User: The target is a bacterial pyridoxamine 5'-phosphate oxidase N-terminal domain-containing protein: MKEVLDMLPAPCYGSLATVAGGKPRVRPFAFMYEENGRFYFCTASNKEVYRQLTETPFIEFTRTDEQMRWLRIGGEITFDEDIKSREKCFANYPMLKDIYQTPDNPLFKVFYLEHGAASVNSLTEPPKNFEF

The starting design is a 94-residue minibinder: SNRVDLSGILGAKTVAELVAGLEAAAQELIDRGFDEKKARKLLANSAGAILQELGDDLEKDPNDPEVQRTIARYLRIAKKHFAREFQKFVKENQ

In silico complex, binder last:
Amino acid sequence: MKEVLDMLPAPCYGSLATVAGGKPRVRPFAFMYEENGRFYFCTASNKEVYRQLTETPFIEFTRTDEQMRWLRIGGEITFDEDIKSREKCFANYPMLKDIYQTPDNPLFKVFYLEHGAASVNSLTEPPKNFEF
Amino acid sequence: SNRVDLSGILGAKTVAELVAGLEAAAQELIDRGFDEKKARKLLANSAGAILQELGDDLEKDPNDPEVQRTIARYLRIAKKHFAREFQKFVKENQ
């Protein structure tokens, strides 16, 4: 899992896949932080991502780094109402304060991935696969 | 010497103009001898922030007044935020 965390600086940008009506959707998306084996993301209740995740709570996130290594990480997500998780998103992504004013804004939604699978890949070495 | 030209960022009226302003500010930093990798990372993170918040709205009808208001509100916030981030970068990497 160290290799997965090395591919996930907080914050970083990649692409997030979701399911909408049984079909894939993907968009650029931020990873916020990892804590205690949970990989945290955020959205808002007025966004398409939120609607899609409430219908089908599965994601895959991918990013490619400057060395052409790439991460895949995915599984079932849980929405998190804990104020501490919201505060930590604000700490890692300061623009959230300008957008939502406070971490308890009801439009602001945090979700995490706790169980699933990941792989770290490169053009020159065998893939490293993880289940968590 | 401790300042970067932020006029392209602060004067932007569209997302495209904001991105162009961010690109220009990052290029100025590189031209002045700041670490190119760090400056390009600042630019990439700025672009990612725009996409995270406006990605859905940028795919909608650009003539929809609600889309226009959402983008305009974000641009007002983002200009100030990114200007602060670029100025902070200069101070911290002197």
């Amino acid at each position: 899992m160290k290799e997965v965390l090395d591919m996930l600086p907080a914050p970083c940008y990649g692409s997030l896949a979701t399911v909408a009506g049984g079909k894939p959707r993907v968009r650029p998306f931020a990873f916020m932080y990892e804590e205690n084996g949970r990989f945290y993301f955020c959205t808002a209740s007025n966004k398409e991502v939120y609607r899609q995740l409430t219908e089908t709570p599965f994601i895959e996130f991918t990013r490619t780094d400057e060395q052409m290594r790439w991460l895949r990480i995915g599984g079932e997500i849980t929405f998190d109402e804990d104020i501490k998780s919201r505060e930590k998103c604000f700490a890692n992504y300061p623009m959230l304060k300008d957008i939502y004013q406070t971490p308890d804004n009801p439009l602001f939604k945090v979700f995490y991935l706790e169980h699933g699978a990941a792989s770290v890949n490169s053009l020159t070495e065998p893939p490293k696969n993880f289940e968590f | 010497s401790n300042r970067v030209d932020l006029s392209g960022i602060l004067g932007a009226k569209t997302v495209a103009e904001l991105v162009a302003g961010l690109e220009a500010a990052a290029q100025e930093l590189i031209d002045r001898g700041f670490d190119e990798k760090k400056a390009r990372k600042l630019l990439a993170n700025s672009a990612g922030a725009i996409l995270q918040e406006l990605g859905d709205d940028l795919e909608k009808d650009p003539n929809d007044p609600e889309v226009q208001r959402t983008i305009a509100r974000y641009l007002r916030i983002a200009k100030k935020h990114f200007a602060r981030e670029f100025q902070k970068f200069v101070k911290e990497n002197q």

Where do they meet?

Advisor: Binder helix 3 lies across target Y13, the strand residues P28, F29, A30 and C42, and nearby K47 and E48. Binder helix 4 rests against a target helix bearing M95 and D98. Every structure and outcome here is computed, with no lab measurement. Each mutant is compared with the parent sequence, meaning the best design so far.

User: Binder R73, in helix 4, has no lasting target contact. Does the R73K mutant hold on more tightly?

Advisor: Seemingly not; its predicted grip stays similar. Lysine keeps the positive charge and likewise finds no steady partner. The parent sequence stays.

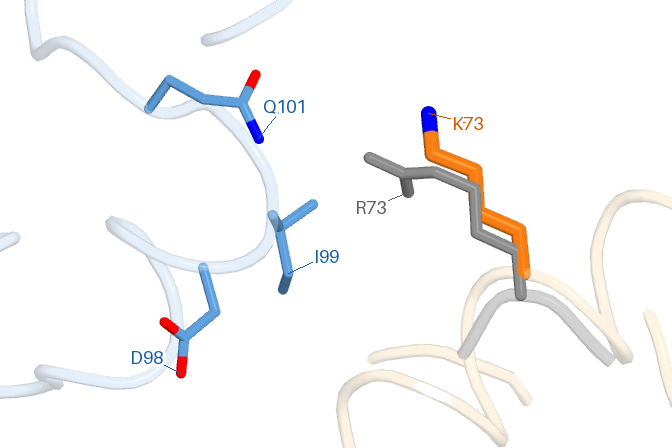
R73K near target D98, I99 and Q101, with the old side chain gray, the new one orange and target residues blue. Here and below, any dashes link polar atoms that lie close in one sampled model; the description keeps to bonds found in a majority of the models.

User: Binder A49 makes a backbone hydrogen bond to target Y13, while binder R73 is unengaged and A78 grazes target M95. What is the verdict on A49E/R73L/A78S: tighter, looser or the same?

Advisor: Looser, by prediction, and no reliable docked arrangement emerges. Glutamate may be too large and charged for the space beside target Y13, but the three mutations cannot be separated.

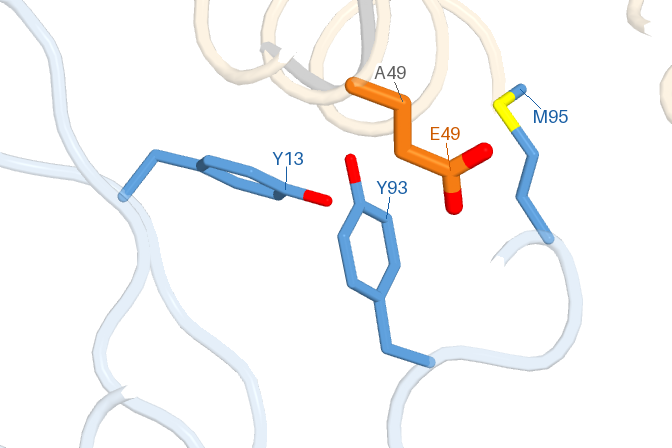
A49E with target Y13, Y93 and M95.

User: Binder R84, in helix 4, forms a salt bridge with target D98. Does R84Y make the binder stickier?

Advisor: No, it is predicted to be about equally sticky. Tyrosine gives up the bridge without replacing it, suggesting that this charge pair contributes little.

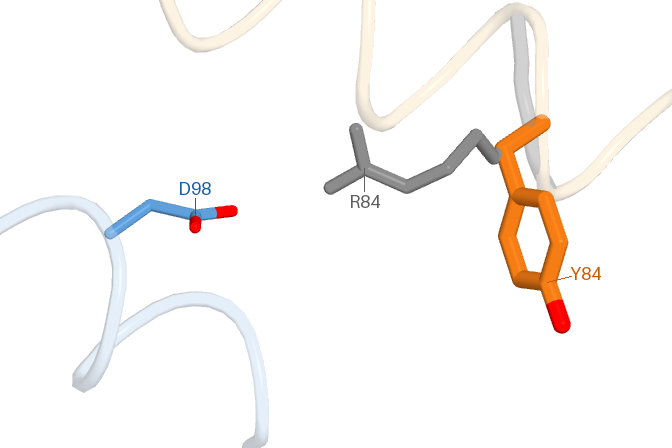
R84Y beside target D98.

User: Binder E53, in helix 3, rests against target I99 and has a backbone hydrogen bond to target K47. Is E53R a downgrade?

Advisor: Yes, a predicted downgrade, with the binder's placement now uncertain. A plausible cause is that arginine brings a positive charge close to target K47.

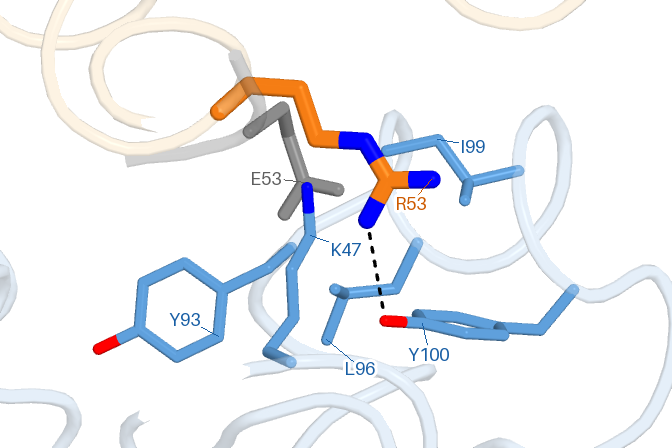
E53R among target K47, Y93, L96, I99 and Y100.

User: Binder D56 touches target E48 and hydrogen-bonds to its backbone. Binder F82 and R84 meet target M95 and D98, respectively. What is the expected outcome of D56V/F82L/R84H?

Advisor: Binding is likely impaired, and the modelled complex is too uncertain to read. Since position 84 tolerates tyrosine, suspicion falls more on the other two mutations, though neither is isolated.

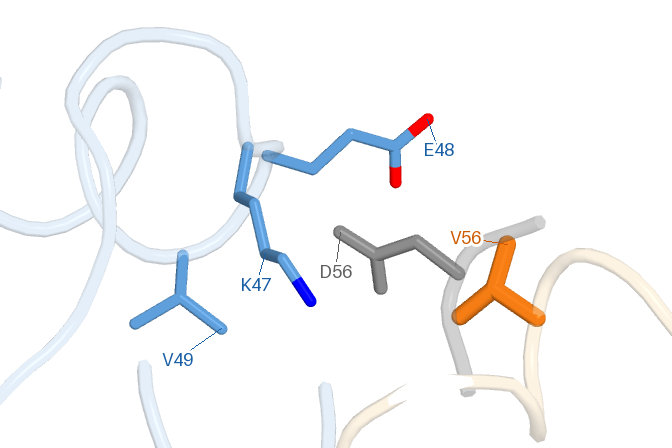
D56V with target K47, E48 and V49.

User: Binder G48, in helix 3, only brushes target Y13. Does G48V reduce the binder's hold?

Advisor: No, the predicted hold is essentially unaffected. Valine reaches target Y13, P28 and F29, but binder A49 loses its backbone hydrogen bond to that tyrosine. The gain and loss may cancel, and glycine stays.

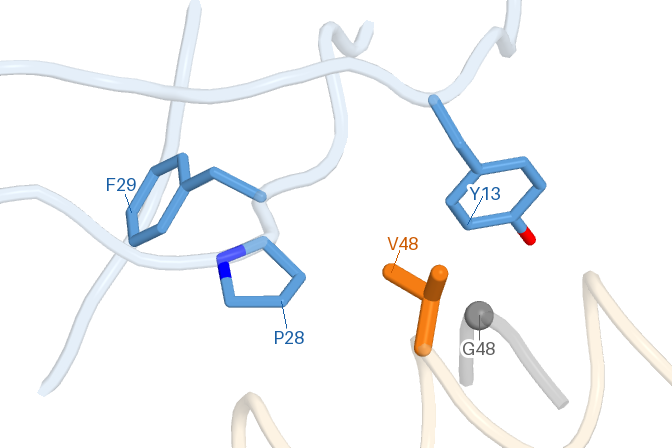
G48V with target Y13, P28 and F29.

User: Binder D56 bonds to the target E48 backbone, binder D57 pairs with target K47, and binder I77 leans on target D98. Does D56N/D57Y/I77Y hold on more tightly?

Advisor: Seemingly not; its predicted grip loosens greatly, leaving no trustworthy binding geometry. Removing two negative charges near target K47 while adding two bulky rings may disturb both helices' fit, but no single mutation can be blamed.

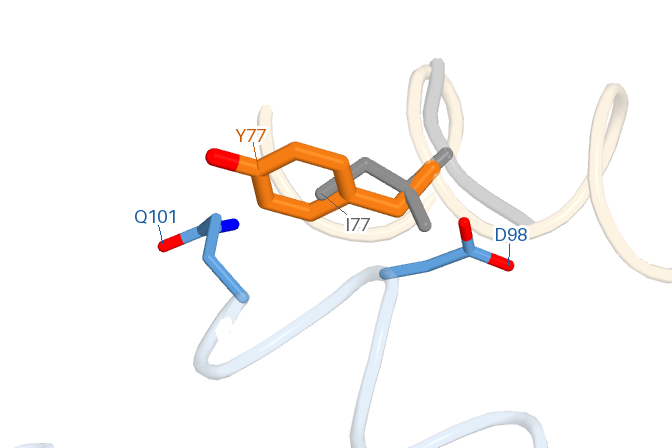
I77Y near target D98 and Q101.

User: Binder N45, in helix 3, sits against target Y13. Is N45D tighter, looser or the same?

Advisor: Tighter in the prediction, so N45D enters the parent sequence. Aspartate keeps the tyrosine contact, and a salt bridge appears between binder K37 and target E66. With the side chain's shape nearly unchanged, the benefit may come indirectly, from how the helix settles.

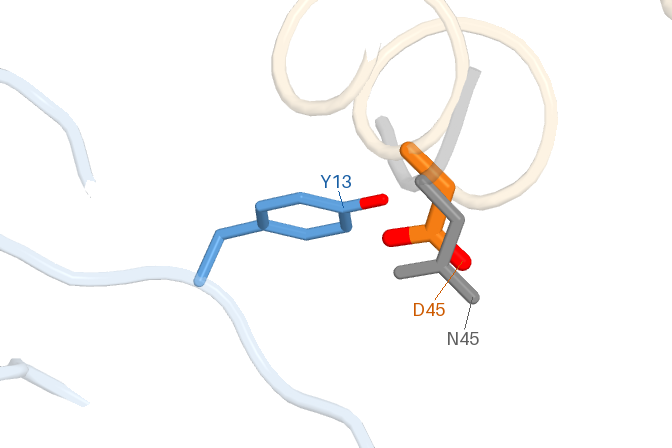
N45D beside target Y13.

User: Binder E53 still contacts target K47 and I99. Does E53S make this new parent sequence stickier?

Advisor: No, less sticky, as modelled. Serine keeps the backbone bond to target K47 but no longer reaches I99. Binder R73 also loses a hydrogen bond it makes to the target I99 backbone in this parent sequence, although binder H81 gains one to target D98. Together with E53R, this suggests that both reach and charge matter here.

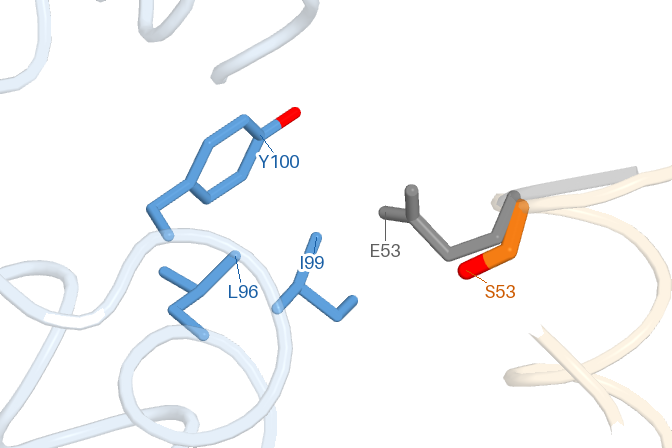
E53S with target L96, I99 and Y100.

User: Binder H81, in helix 4, lies against target M95. Should H81Y be considered a downgrade?

Advisor: No, a predicted upgrade, and it is carried forward. Tyrosine touches the same methionine, so the contacts alone do not explain the gain. Its larger ring may cover that nonpolar side chain better.

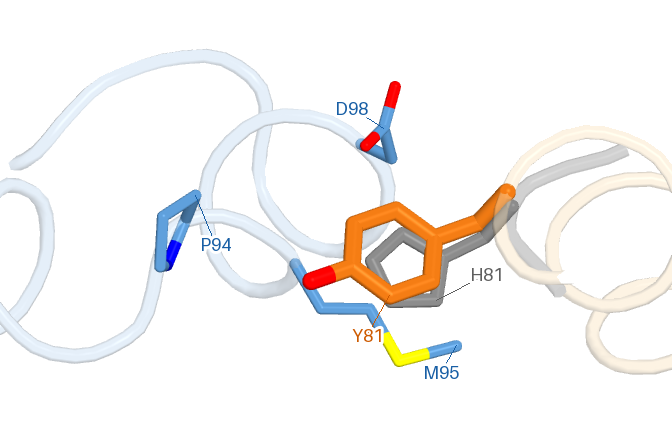
H81Y with target P94, M95 and D98.

User: Binder K60, in a loop, skims target E48. What is expected of K60N?

Advisor: Binding is likely comparable to that of the parent sequence, which keeps its lysine. Asparagine makes no persistent contact, and the original touch is probably too light to be missed.

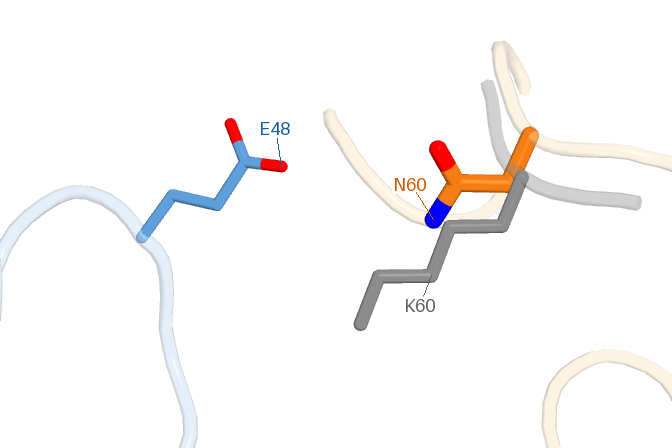
K60N near target E48.

User: Binder Q52, in helix 3, lies on target F29 and A30 and hydrogen-bonds to the backbones of target A30 and C42. Does Q52F reduce the hold?

Advisor: No, the predicted hold becomes firmer, and Q52F joins the parent sequence. The ring nestles among target F29, A30, M32, C42 and Y93. Binder A49 also gains packing with target Y13, and binder Y81 with target P94. Filling this largely hydrophobic pocket apparently outweighs losing glutamine's hydrogen bonds, the binder K37 salt bridge and binder D56's contacts with target E48.

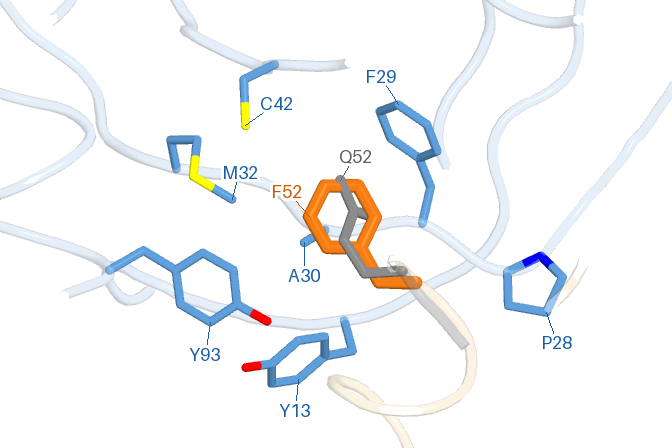
Q52F among target F29, A30, M32, C42 and Y93.

User: Binder D45 rests on target Y13. Does D45H hold on more tightly?

Advisor: Seemingly not; the computed grip stays similar, and aspartate remains. Histidine keeps the contact and adds a backbone hydrogen bond to target Y13, while binder A49 stops packing there, perhaps an even trade.

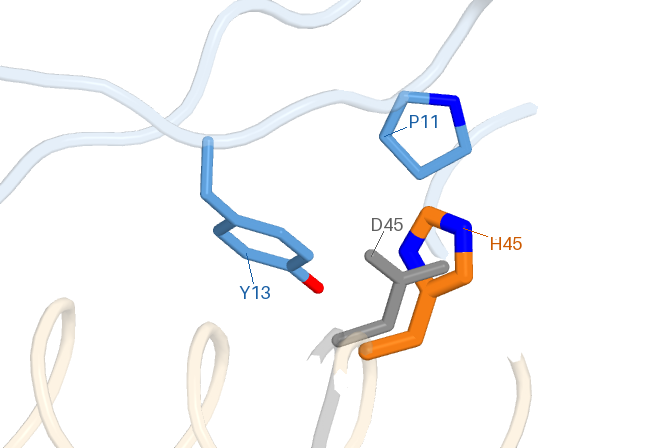
D45H with target P11 and Y13.

User: Binder A16 in helix 2 and A47 in helix 3 have no regular target partners, while binder D57 forms a salt bridge with target K47. What is the verdict on A16E/A47K/D57F?

Advisor: Tighter, as predicted, and all three enter the parent sequence. The binder's new E16 and K47 remain unengaged. The target's K47 now lies against binder F57 and D56, forms a salt bridge with binder E53 and shares a backbone hydrogen bond with binder F52. Enclosing that lysine's hydrocarbon stem while pairing its charge may explain the gain, but the credit belongs to the combination.

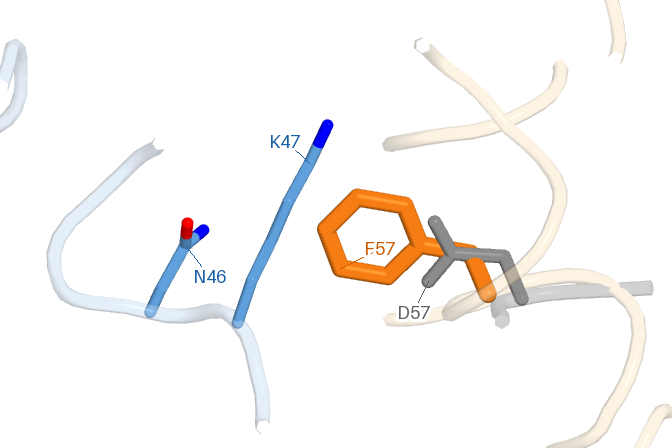
D57F beside target N46 and K47.

User: Binder F52 occupies the pocket of target F29, A30, M32, C42 and Y93. Does F52I make the binder stickier?

Advisor: No, it is predicted to be far less sticky. Isoleucine touches target Y13, P28, F29 and A30 but misses M32, C42 and Y93. Hydrophobicity alone seems insufficient: a shorter, branched side chain probably cannot fill the space as the ring does.

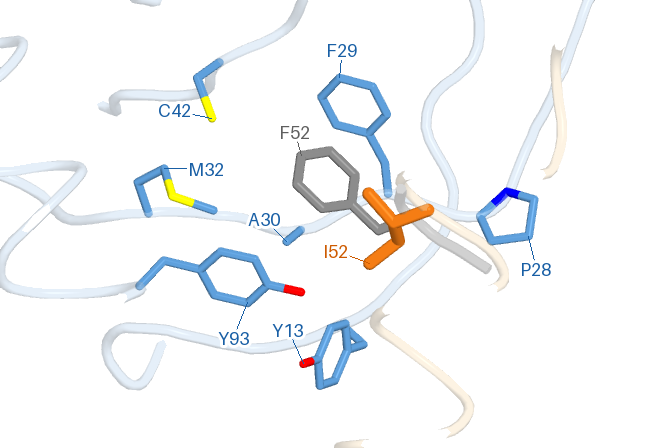
F52I with target Y13, P28, F29, A30, M32, C42 and Y93.

User: Binder F57 lies along target K47. Is F57Q a downgrade?

Advisor: No, essentially a lateral move in the prediction, and phenylalanine stays. Glutamine has no stable contact, but binder D56 takes over the salt bridge to target K47, while binder E53 hydrogen-bonds to target Y93. The neighbours seem able to compensate, so the ring alone may not explain the earlier triple mutant's gain.

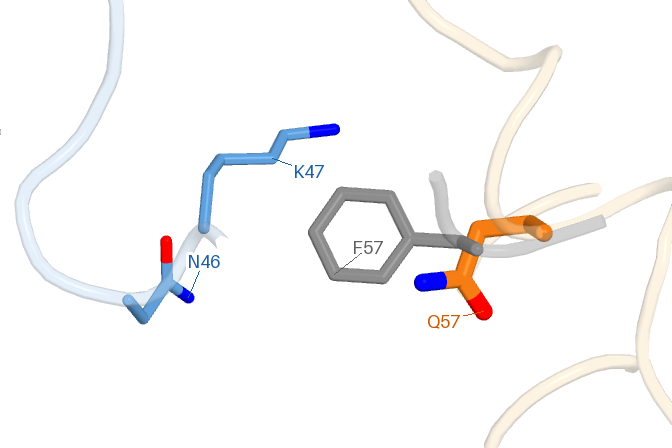
F57Q beside target N46 and K47.

User: Binder I77, in helix 4, presses against target D98. What outcome is expected for I77L?

Advisor: Binding is likely impaired. Leucine still meets target D98, but target E48 loses its backbone hydrogen bond with binder D56 and a salt bridge that binder K60 makes in the current parent sequence. The different branching may shift how the whole binder sits.

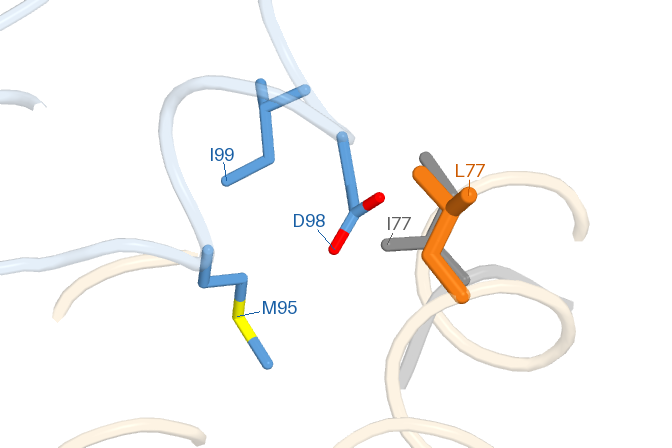
I77L with target M95, D98 and I99.

User: Binder D45 touches target Y13, binder R73 bonds to the target I99 backbone, and binder Y81 covers target P94 and M95. Does D45P/R73M/Y81A reduce the hold?

Advisor: Yes, the predicted hold is reduced. All three replacements make only glancing contact, and the salt bridges from binder K60 and R84 disappear, despite new packing by binder Y74 and I77. Lost aromatic cover, the missing hydrogen bond or proline straining helix 3 could each contribute.

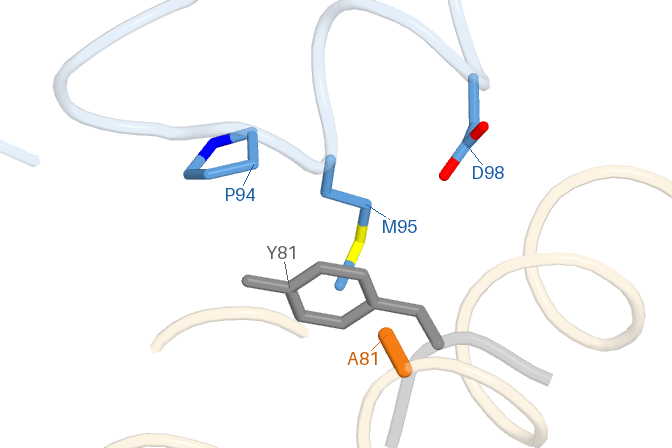
Y81A with target P94, M95 and D98.

User: Binder R84 pairs with target D98 in the parent sequence. Does R84A hold on more tightly?

Advisor: Seemingly not; its modelled grip stays similar. Alanine drops the salt bridge and adds no contact, agreeing with R84Y that this bridge is probably dispensable.

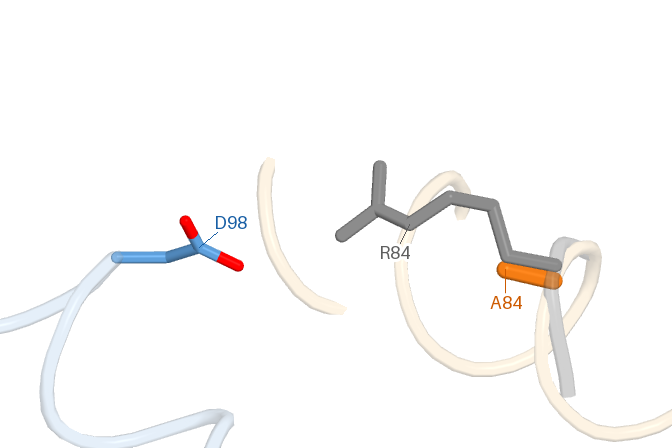
R84A near target D98.

User: Which design comes out best overall?

Advisor: The one carrying A16E/N45D/A47K/Q52F/D57F/H81Y, which has a confidently modelled interface and is predicted to bind far better than the start: SNRVDLSGILGAKTVEELVAGLEAAAQELIDRGFDEKKARKLLADSKGAILFELGDFLEKDPNDPEVQRTIARYLRIAKKYFAREFQKFVKENQ

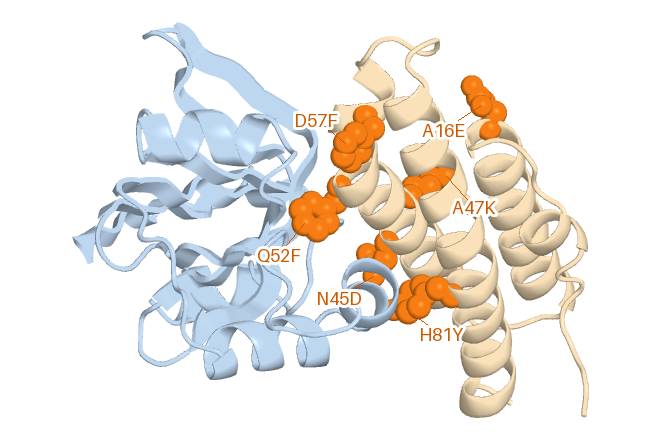
The whole final complex, with the target pale blue, the binder pale orange and side chains that differ from the start as orange spheres.

User: What does this target want from a binder?

Advisor: The predictions most clearly favor an aromatic ring at binder position 52, reaching target M32, C42 and Y93. Elsewhere on helix 3, they favor glutamate at 53, spanning target K47 and I99, and aspartate at 45 beside target Y13, where histidine does about as well. Binder D56 and F57 help surround target K47, though glutamine also serves at 57, and the evidence for D56 comes only from combined mutations.

On helix 4, they favor tyrosine at 81 over target P94 and M95, and isoleucine at 77 against target D98. Binder position 84 is permissive.

The changes to avoid are isoleucine at 52, arginine or serine at 53, and leucine at 77. The unfavorable combinations also suggest caution with a large charged residue at 49, proline at 45, a small residue at 81, or removing both acids at 56 and 57.